Antibody Fv designs against Salvia late embryogenesis abundant protein D-34-like

The binder covers a surface assembled from separate stretches of its target, late embryogenesis abundant protein D-34-like from Salvia: a short helix and adjoining loop toward the N-terminus, a central helix with the loop before it, and a strand near the C-terminus. The sequence used may be just one domain of the protein.

Target: MNTNEEESPKAAEPIKYGDVFSVSGELAAAPIAPQDAAAVAAAEKSVLGVTPRSGVALVMKSAAEHNEQHGFVRHDDVTAAVKESGTEIAETTVVGHRLISESVGGQLLWRFTMDE

Starting Fv: VH: DVQLQESGPSLVKPSQTLSLTCSVTGDSSTISKYSWIRKFPGNRLEYMGYVFNEDIYFYNPSLKSRISITRDTSKNQYYLDLNSVTTEDTATYYCANGQLRYWGQGTLVTVSA VL: DIVLTQSPATLSVTPGNSVSLSCRASQSIGNKLHWYQQKSHESPRLLIKFASTRLSGIPSRFSGSGSGTDFTLSINSVETEDFGMYFCQQGFQLPPTFGGGTKLEIK

Backbone model:
Amino acid sequence: MNTNEEESPKAAEPIKYGDVFSVSGELAAAPIAPQDAAAVAAAEKSVLGVTPRSGVALVMKSAAEHNEQHGFVRHDDVTAAVKESGTEIAETTVVGHRLISESVGGQLLWRFTMDE
Amino acid sequence: DVQLQESGPSLVKPSQTLSLTCSVTGDSSTISKYSWIRKFPGNRLEYMGYVFNEDIYFYNPSLKSRISITRDTSKNQYYLDLNSVTTEDTATYYCANGQLRYWGQGTLVTVSA
Amino acid sequence: DIVLTQSPATLSVTPGNSVSLSCRASQSIGNKLHWYQQKSHESPRLLIKFASTRLSGIPSRFSGSGSGTDFTLSINSVETEDFGMYFCQQGFQLPPTFGGGTKLEIK
Repeated sequence: MNTNEEESPKAAEPIKYGDVFSVSGELAAAPIAPQDAAAVAAAEKSVLGVTPRSGVALVMKSAAEHNEQHGFVRHDDVTAAVKESGTEIAETTVVGHRLISESVGGQLLWRFTMDE
Repeated sequence: DVQLQESGPSLVKPSQTLSLTCSVTGDSSTISKYSWIRKFPGNRLEYMGYVFNEDIYFYNPSLKSRISITRDTSKNQYYLDLNSVTTEDTATYYCANGQLRYWGQGTLVTVSA
Repeated sequence: DIVLTQSPATLSVTPGNSVSLSCRASQSIGNKLHWYQQKSHESPRLLIKFASTRLSGIPSRFSGSGSGTDFTLSINSVETEDFGMYFCQQGFQLPPTFGGGTKLEIK
């Protein structure tokens, strides 16, 4: 007999930065928060002019939506990492492509390439 | 904890599409990237790509436009399609999740005429 | 792509002795280097993450060190179940890449 748990609330766990990115310490254990994702997305658009497919914001948004839908975070939540240390996007142009690094709380989430 | 198992054909002819399925049990949440990795004869490992929620994906540029990774969340299954295979695509194929912590047992795919 | 070079390709050791396996990155990757063990007919097993953090359930005889470009996996007092392949993997830059592996075999 089915119960009110068809939304999988009993088995659900928060998606943490360490589940998605190669990060350590307190950040690794932190549930990805909606305002963290928004901050990175804004930075991607400001610095890169687009939301890159290989960038971290899309993954963070999906994770934050999961966490919010299951009650692990609220819409206005932001992690201490973003609140205290912010986000960073760095770009280096090499022949034929752009090398992009995205960081939260001083830790690199990942680096990737974009075509020019 | 989480268990992954690859399935699909063990023999594929050149120029065909290699199609594999990764079935996930033991954890019903979609908690991270689901990745495909292959190991060639001679023990060289290659990361092929990932899919995340809602068609968010990355493909290794070395595979160009030949690769597609998709998912069916209702079945908790993840799929690898590799087009236009050659004998150089002979390898053991693995799916993985949890930042490559949980791996399937691997399935050997031989590409041969 | 970041190239990881593992050495030696093969390491022969008598159980009870200690060994060190090397992984060198073609550019600095900070501490985002992970070590895997793969025995015959098994899938890779993550041993060490972030250069030096041992996963739960991994024996304390395994340890990792290094940062930047030079990394080492040490196995103190090798046991018979430790024989197999060892791979390093970088999580610094997409695509993730793996080293060519070191085969640890009985002497």

Binder residues carry the prefix H: (heavy chain) or L: (light chain), and target residues have no prefix. Numbering is sequential along each chain, not by an antibody scheme. All structures and binding changes here are computed predictions, not measurements.

At the start, H:K33, H:Q99 and L:F50 meet the stretch from D19 to S24. CDR-H2 lies against R53 and the central helix, while CDR-L3 runs along the strand from L108 to F112. Each design is built on, and compared with, the best design so far.

1. The H:N53E replacement severely compromises predicted affinity. In CDR-H2, H:N53 hydrogen-bonds to S62 on the central helix, whereas the glutamate variant has no reliable pose. A longer, negatively charged side chain may suit this spot poorly, though there are no new contacts to confirm that.

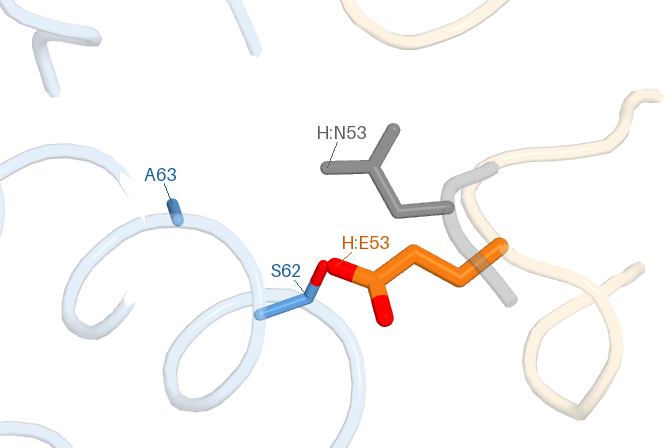
H:N53E near target S62 and A63, with the variant laid onto the earlier pose, the old side chain gray, the new one orange and target residues blue. The close-ups each come from a single predicted structure, whose polar contacts are dashed; the text counts only contacts that most of the models share.

2. For L:G91Y, predicted affinity falls. The glycine in CDR-L3 only grazes S22, and with tyrosine the binder cannot be placed with confidence. The ring may need more room than this site offers.

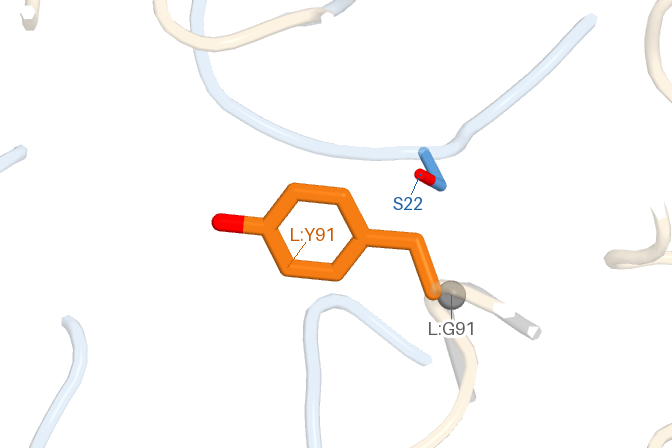
L:G91Y beside target S22.

3. H:S32T is predicted to be favorable. The CDR-H1 serine has no stable contact, but threonine rests against I15 and V20 and hydrogen-bonds to the D19 backbone. Nearby, H:S29 gains contact with E13, and H:T30 with D19. The added methyl group probably finds a small hydrophobic patch and helps settle the loop. This becomes the best design so far.

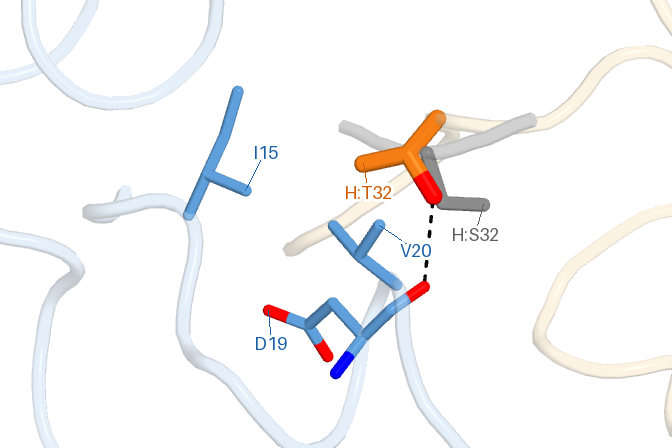
H:S32T with target I15, D19 and V20.

4. H:S29V gives a greatly impaired binder in the prediction. This CDR-H1 serine lies against E13 and hydrogen-bonds to it; the valine variant yields no trustworthy pose. A branched, nonpolar side chain plausibly fits badly beside the glutamate.

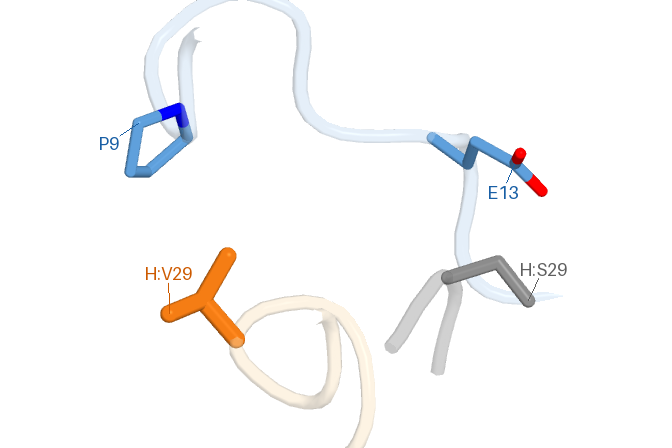
H:S29V, laid onto the earlier pose, with target P9 and E13.

5. With H:K33R, modelled binding suffers badly. The CDR-H1 lysine donates a hydrogen bond to the V20 backbone, and arginine leaves the pose uncertain. Both are positive, so the size and geometry of lysine's tip seem to matter beyond its charge.

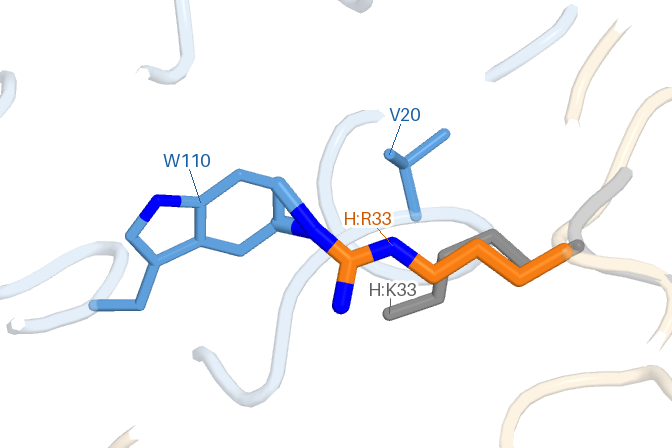
H:K33R with target V20 and W110.

6. The L:G91N replacement sharply reduces predicted affinity. Asparagine presses against S22, which glycine hardly reaches, while H:T30 loses contact with D19. The amide may crowd the site without forming a compensating hydrogen bond.

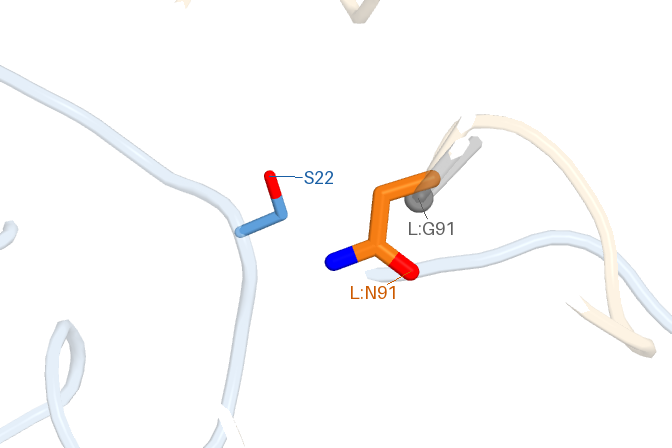
L:G91N beside target S22.

7. For L:G91S, predicted affinity rises substantially. Glycine's glancing contact with S22 becomes a hydrogen bond, suggesting that a short hydroxyl side chain can reach this partner without crowding it. H:T30 again leaves D19, so that loss is unlikely to explain the asparagine result. L:G91S is carried forward alongside H:S32T.

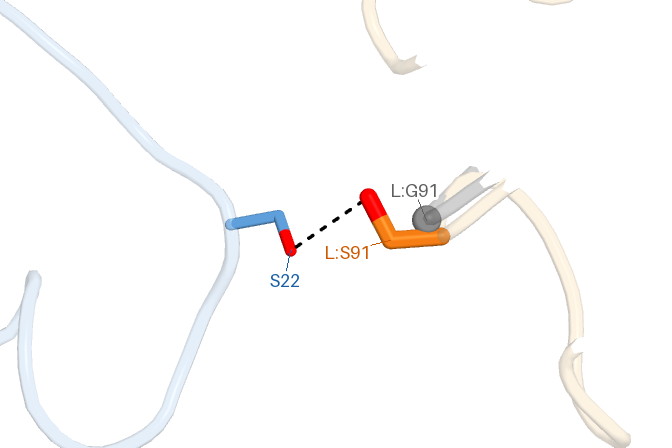
L:G91S beside target S22.

8. H:D27S is predicted to be strongly unfavorable. The CDR-H1 aspartate only brushes P9 and K10, and serine brushes K10. Elsewhere, H:T32 loses its bond to the D19 backbone, and H:Q99 trades packing against V20 for a hydrogen bond to the G18 backbone. The negative charge may attract K10 or help position the loop, but such faint direct contacts do not explain so large a drop.

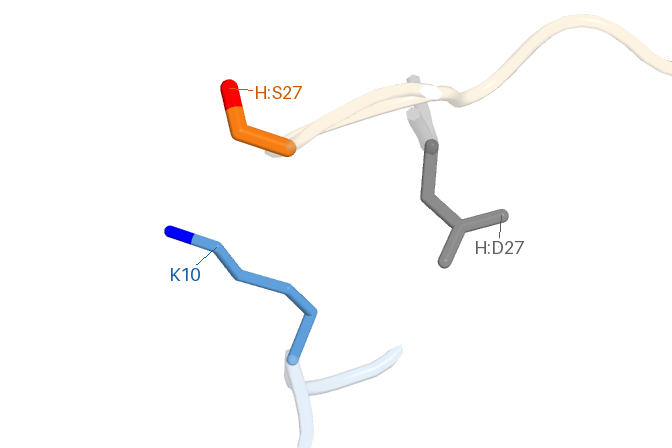
H:D27S near target K10, with the old binder laid onto the new pose.

9. H:Y34R together with H:D55I gives a much poorer predicted binder. Beforehand, H:Y34 in CDR-H1 has no consistent target contact, and H:D55 in CDR-H2 just reaches R53. Afterward, no dependable pose emerges. Arginine might disturb the antibody's own packing, or isoleucine might remove an attraction to R53; the effects cannot be separated.

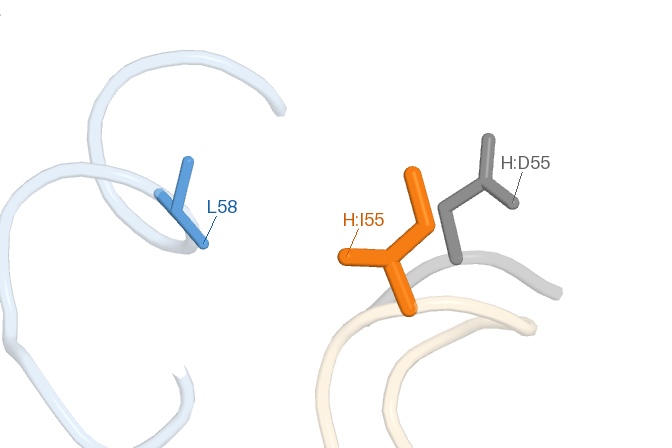
H:D55I near target L58.

10. With H:S29H, computed binding is essentially unaffected. The serine now lies against E13 and I15 and hydrogen-bonds to K16, D19 and the P14 backbone. Histidine keeps only the packing against E13, so those bonds appear dispensable. Given the earlier valine result, polarity or the absence of branching near the backbone may matter more. Serine stays.

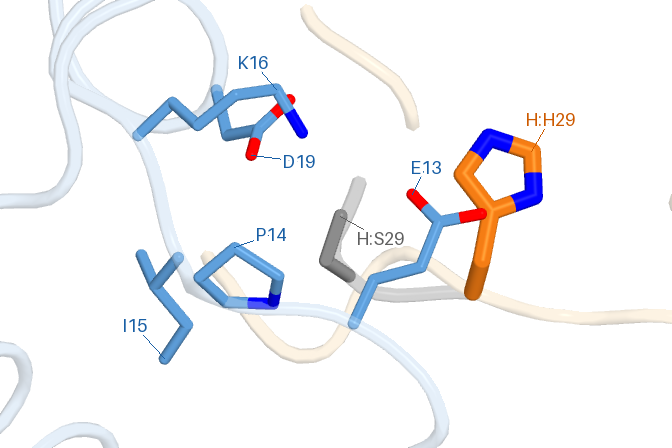
H:S29H with target E13, P14, I15, K16 and D19.

11. The L:S91L replacement greatly weakens predicted affinity. The hydrogen bond to S22 gives way to a marginal contact. Leucine's side chain cannot hydrogen-bond, and its bulk apparently finds no useful hydrophobic surface here.

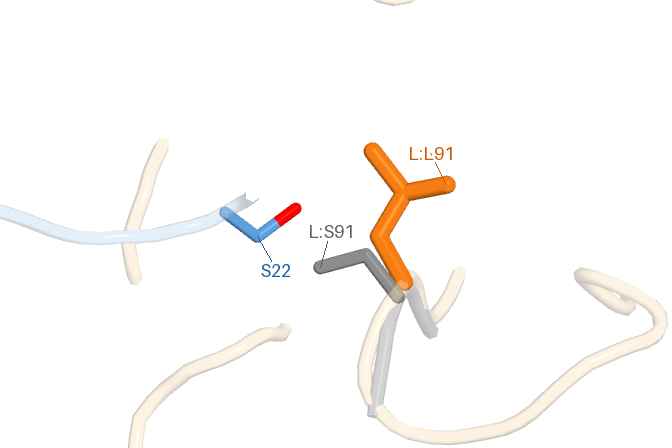
L:S91L beside target S22.

12. For H:I31S combined with H:N53I, predicted affinity rises. Position H:31 in CDR-H1 has no lasting target contact in either form. At H:53, nonpolar packing against S62 replaces the hydrogen bond to it. H:E54 also settles against S62, while H:T32 loses its bond to the D19 backbone. A closer fit to the central helix could explain the gain, but this design alone cannot assign credit. Both replacements are carried forward.

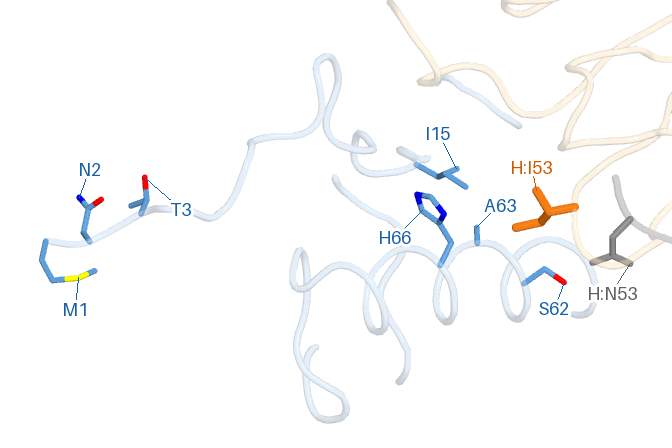
H:N53I with target residues including I15, S62, A63 and H66.

13. L:S91R is predicted to be highly unfavorable. Arginine only skims S22, losing the hydrogen bond that serine makes. L:H34 bonds to S22 instead, which evidently does not compensate. The long, charged side chain is probably hard to accommodate.

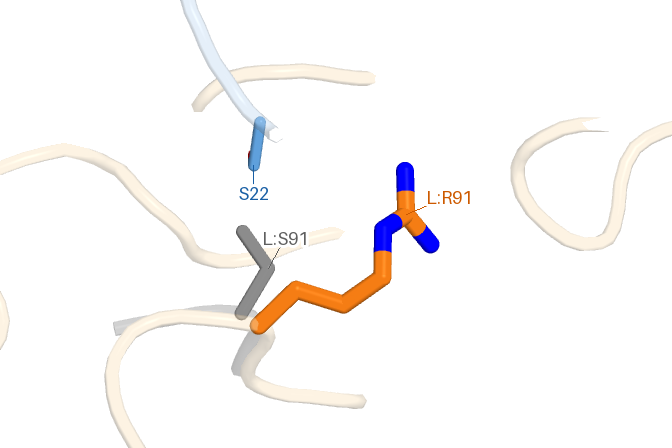
L:S91R beside target S22.

14. L:K32Q together with L:S91D gives a severely impaired binder in the prediction. The CDR-L1 lysine bridges separate target segments, bonding to the backbones of S22 and L108 and resting against L108; glutamine scarcely reaches either. Aspartate preserves the hydrogen bond from L:91 to S22. Elsewhere, L:Q27 loses its bond to R111, and H:Q99 packs against F21 instead of bonding to its backbone. The lost bridge is a plausible cause, but the new negative charge may also contribute.

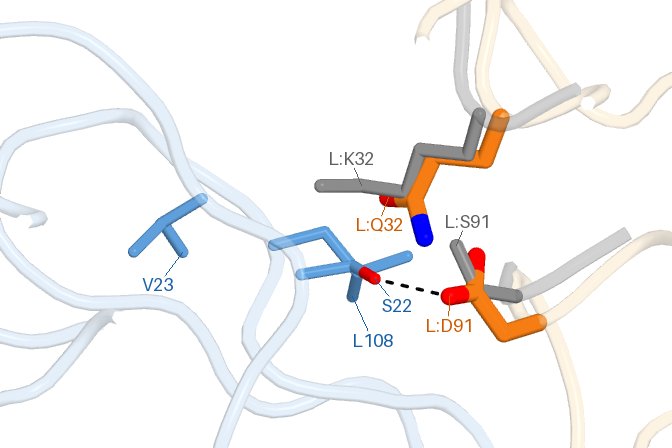
L:K32Q and L:S91D with target S22, V23 and L108.

15. With H:T30D and H:K33I, modelled binding suffers heavily. H:T30 originally rests against E13 and H:K33 bonds to the V20 backbone, but the variant's placement is uncertain. Aspartate could repel E13, and isoleucine cannot supply lysine's hydrogen bond. Either or both may be responsible.

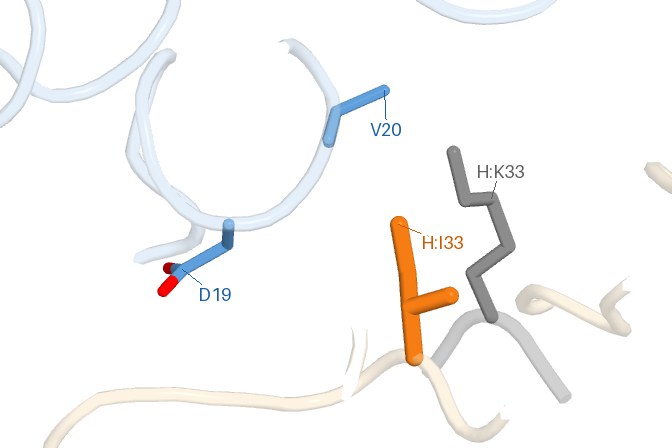
H:K33I with target D19 and V20.

16. The H:I53N reversion sharply lowers predicted affinity. Isoleucine lies against S62, whereas the restored asparagine holds no stable contact. H:E54 also parts from S62, H:Y57 from R53 and H:Q99 from D19. Because H:S31 remains, this isolates the isoleucine's contribution in this background, where it seems to keep CDR-H2 seated on the helix.

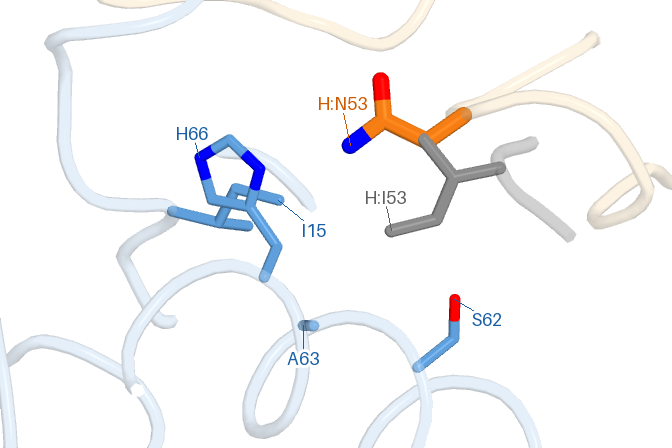
H:I53N with target I15, S62, A63 and H66.

17. For H:F52V combined with H:F58H, both in CDR-H2, predicted affinity falls steeply. The H:F52 ring spans V20, V59, S62 and A63, while valine meets only I15. H:58 loses its faint contact with S54. The loop's contacts rearrange: H:I53 moves from S62 to I15, H:I56 takes up S62 and A63, and H:E54 and H:Y57 lose their packing. Removing a ring that links two helices probably matters most, though it is not tested alone.

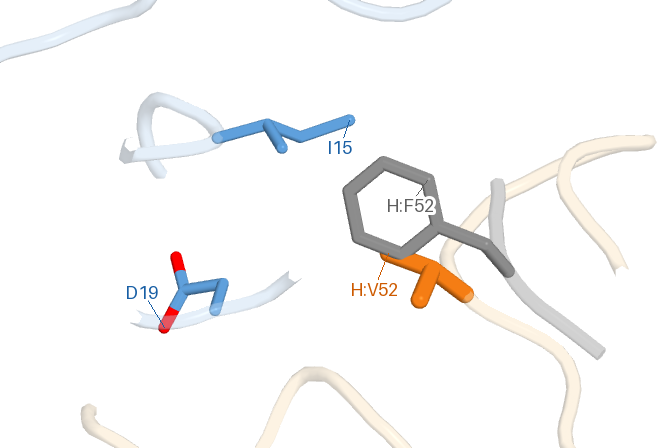
H:F52V with target I15 and D19, with the old binder laid onto the new pose.

18. L:S91K is predicted to be very unfavorable. Lysine lies against S22 without serine's hydrogen bond, and L:H34 bonds to S22, as it does in the arginine variant. Touching S22 with a longer side chain again seems a poor substitute for a compact hydroxyl.

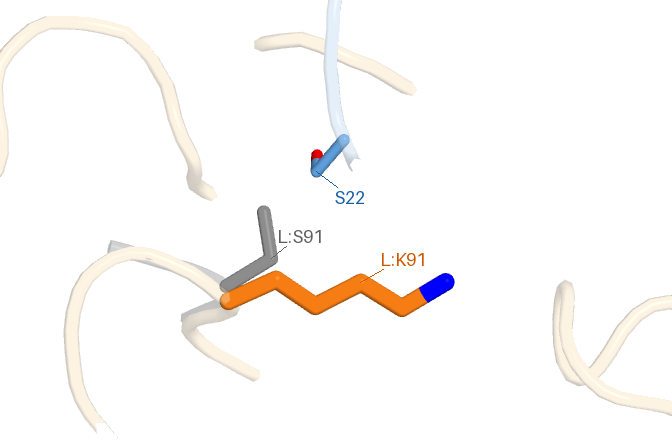
L:S91K beside target S22.

The best design overall is design 12, which carries H:I31S, H:S32T, H:N53I and L:G91S. Its predicted binding is far better than that of the starting Fv, and its interface is modelled with confidence.

Final Fv: VH: DVQLQESGPSLVKPSQTLSLTCSVTGDSSTSTKYSWIRKFPGNRLEYMGYVFIEDIYFYNPSLKSRISITRDTSKNQYYLDLNSVTTEDTATYYCANGQLRYWGQGTLVTVSA VL: DIVLTQSPATLSVTPGNSVSLSCRASQSIGNKLHWYQQKSHESPRLLIKFASTRLSGIPSRFSGSGSGTDFTLSINSVETEDFGMYFCQQSFQLPPTFGGGTKLEIK

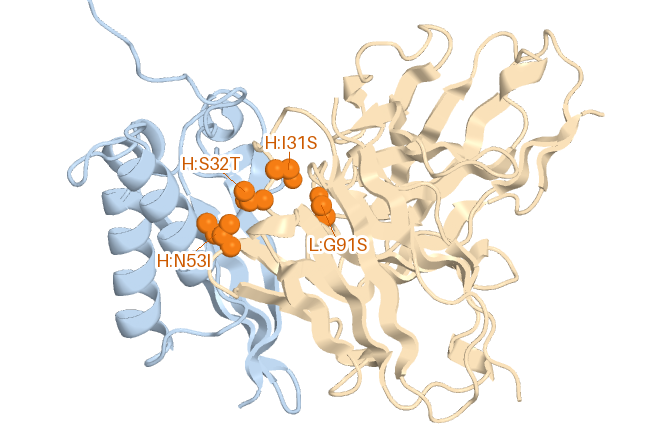
The whole final complex, with the target pale blue, the binder pale orange and the side chains that differ from the start as orange spheres.

Along the target's I15 to S22 stretch, the predictions favor small, closely fitted side chains: threonine at H:32 against I15, and serine at L:91 hydrogen-bonded to S22. They also favor keeping the lysines that bond to the target backbone, H:K33 at V20 and L:K32 at S22 and L108. On the central helix they favor hydrophobic packing, with isoleucine at H:53 and an aromatic ring at H:52. The evidence for L:K32 and H:F52 comes only from paired replacements.

The rest of the modelled interface includes L:F92, L:Q93, L:L94 and L:Q27 on the strand around R111, L:F50 over S22 to S24, H:Q99 at D19 and F21, and H:Y57 at R53. These positions are not varied, so their preferences remain unknown.

The predictions argue against anything larger than serine at L:91, glutamate or a return to asparagine at H:53, arginine at H:33, and valine at H:29, where histidine is tolerated. They also favor keeping aspartate over serine at H:27, even though it makes little direct contact.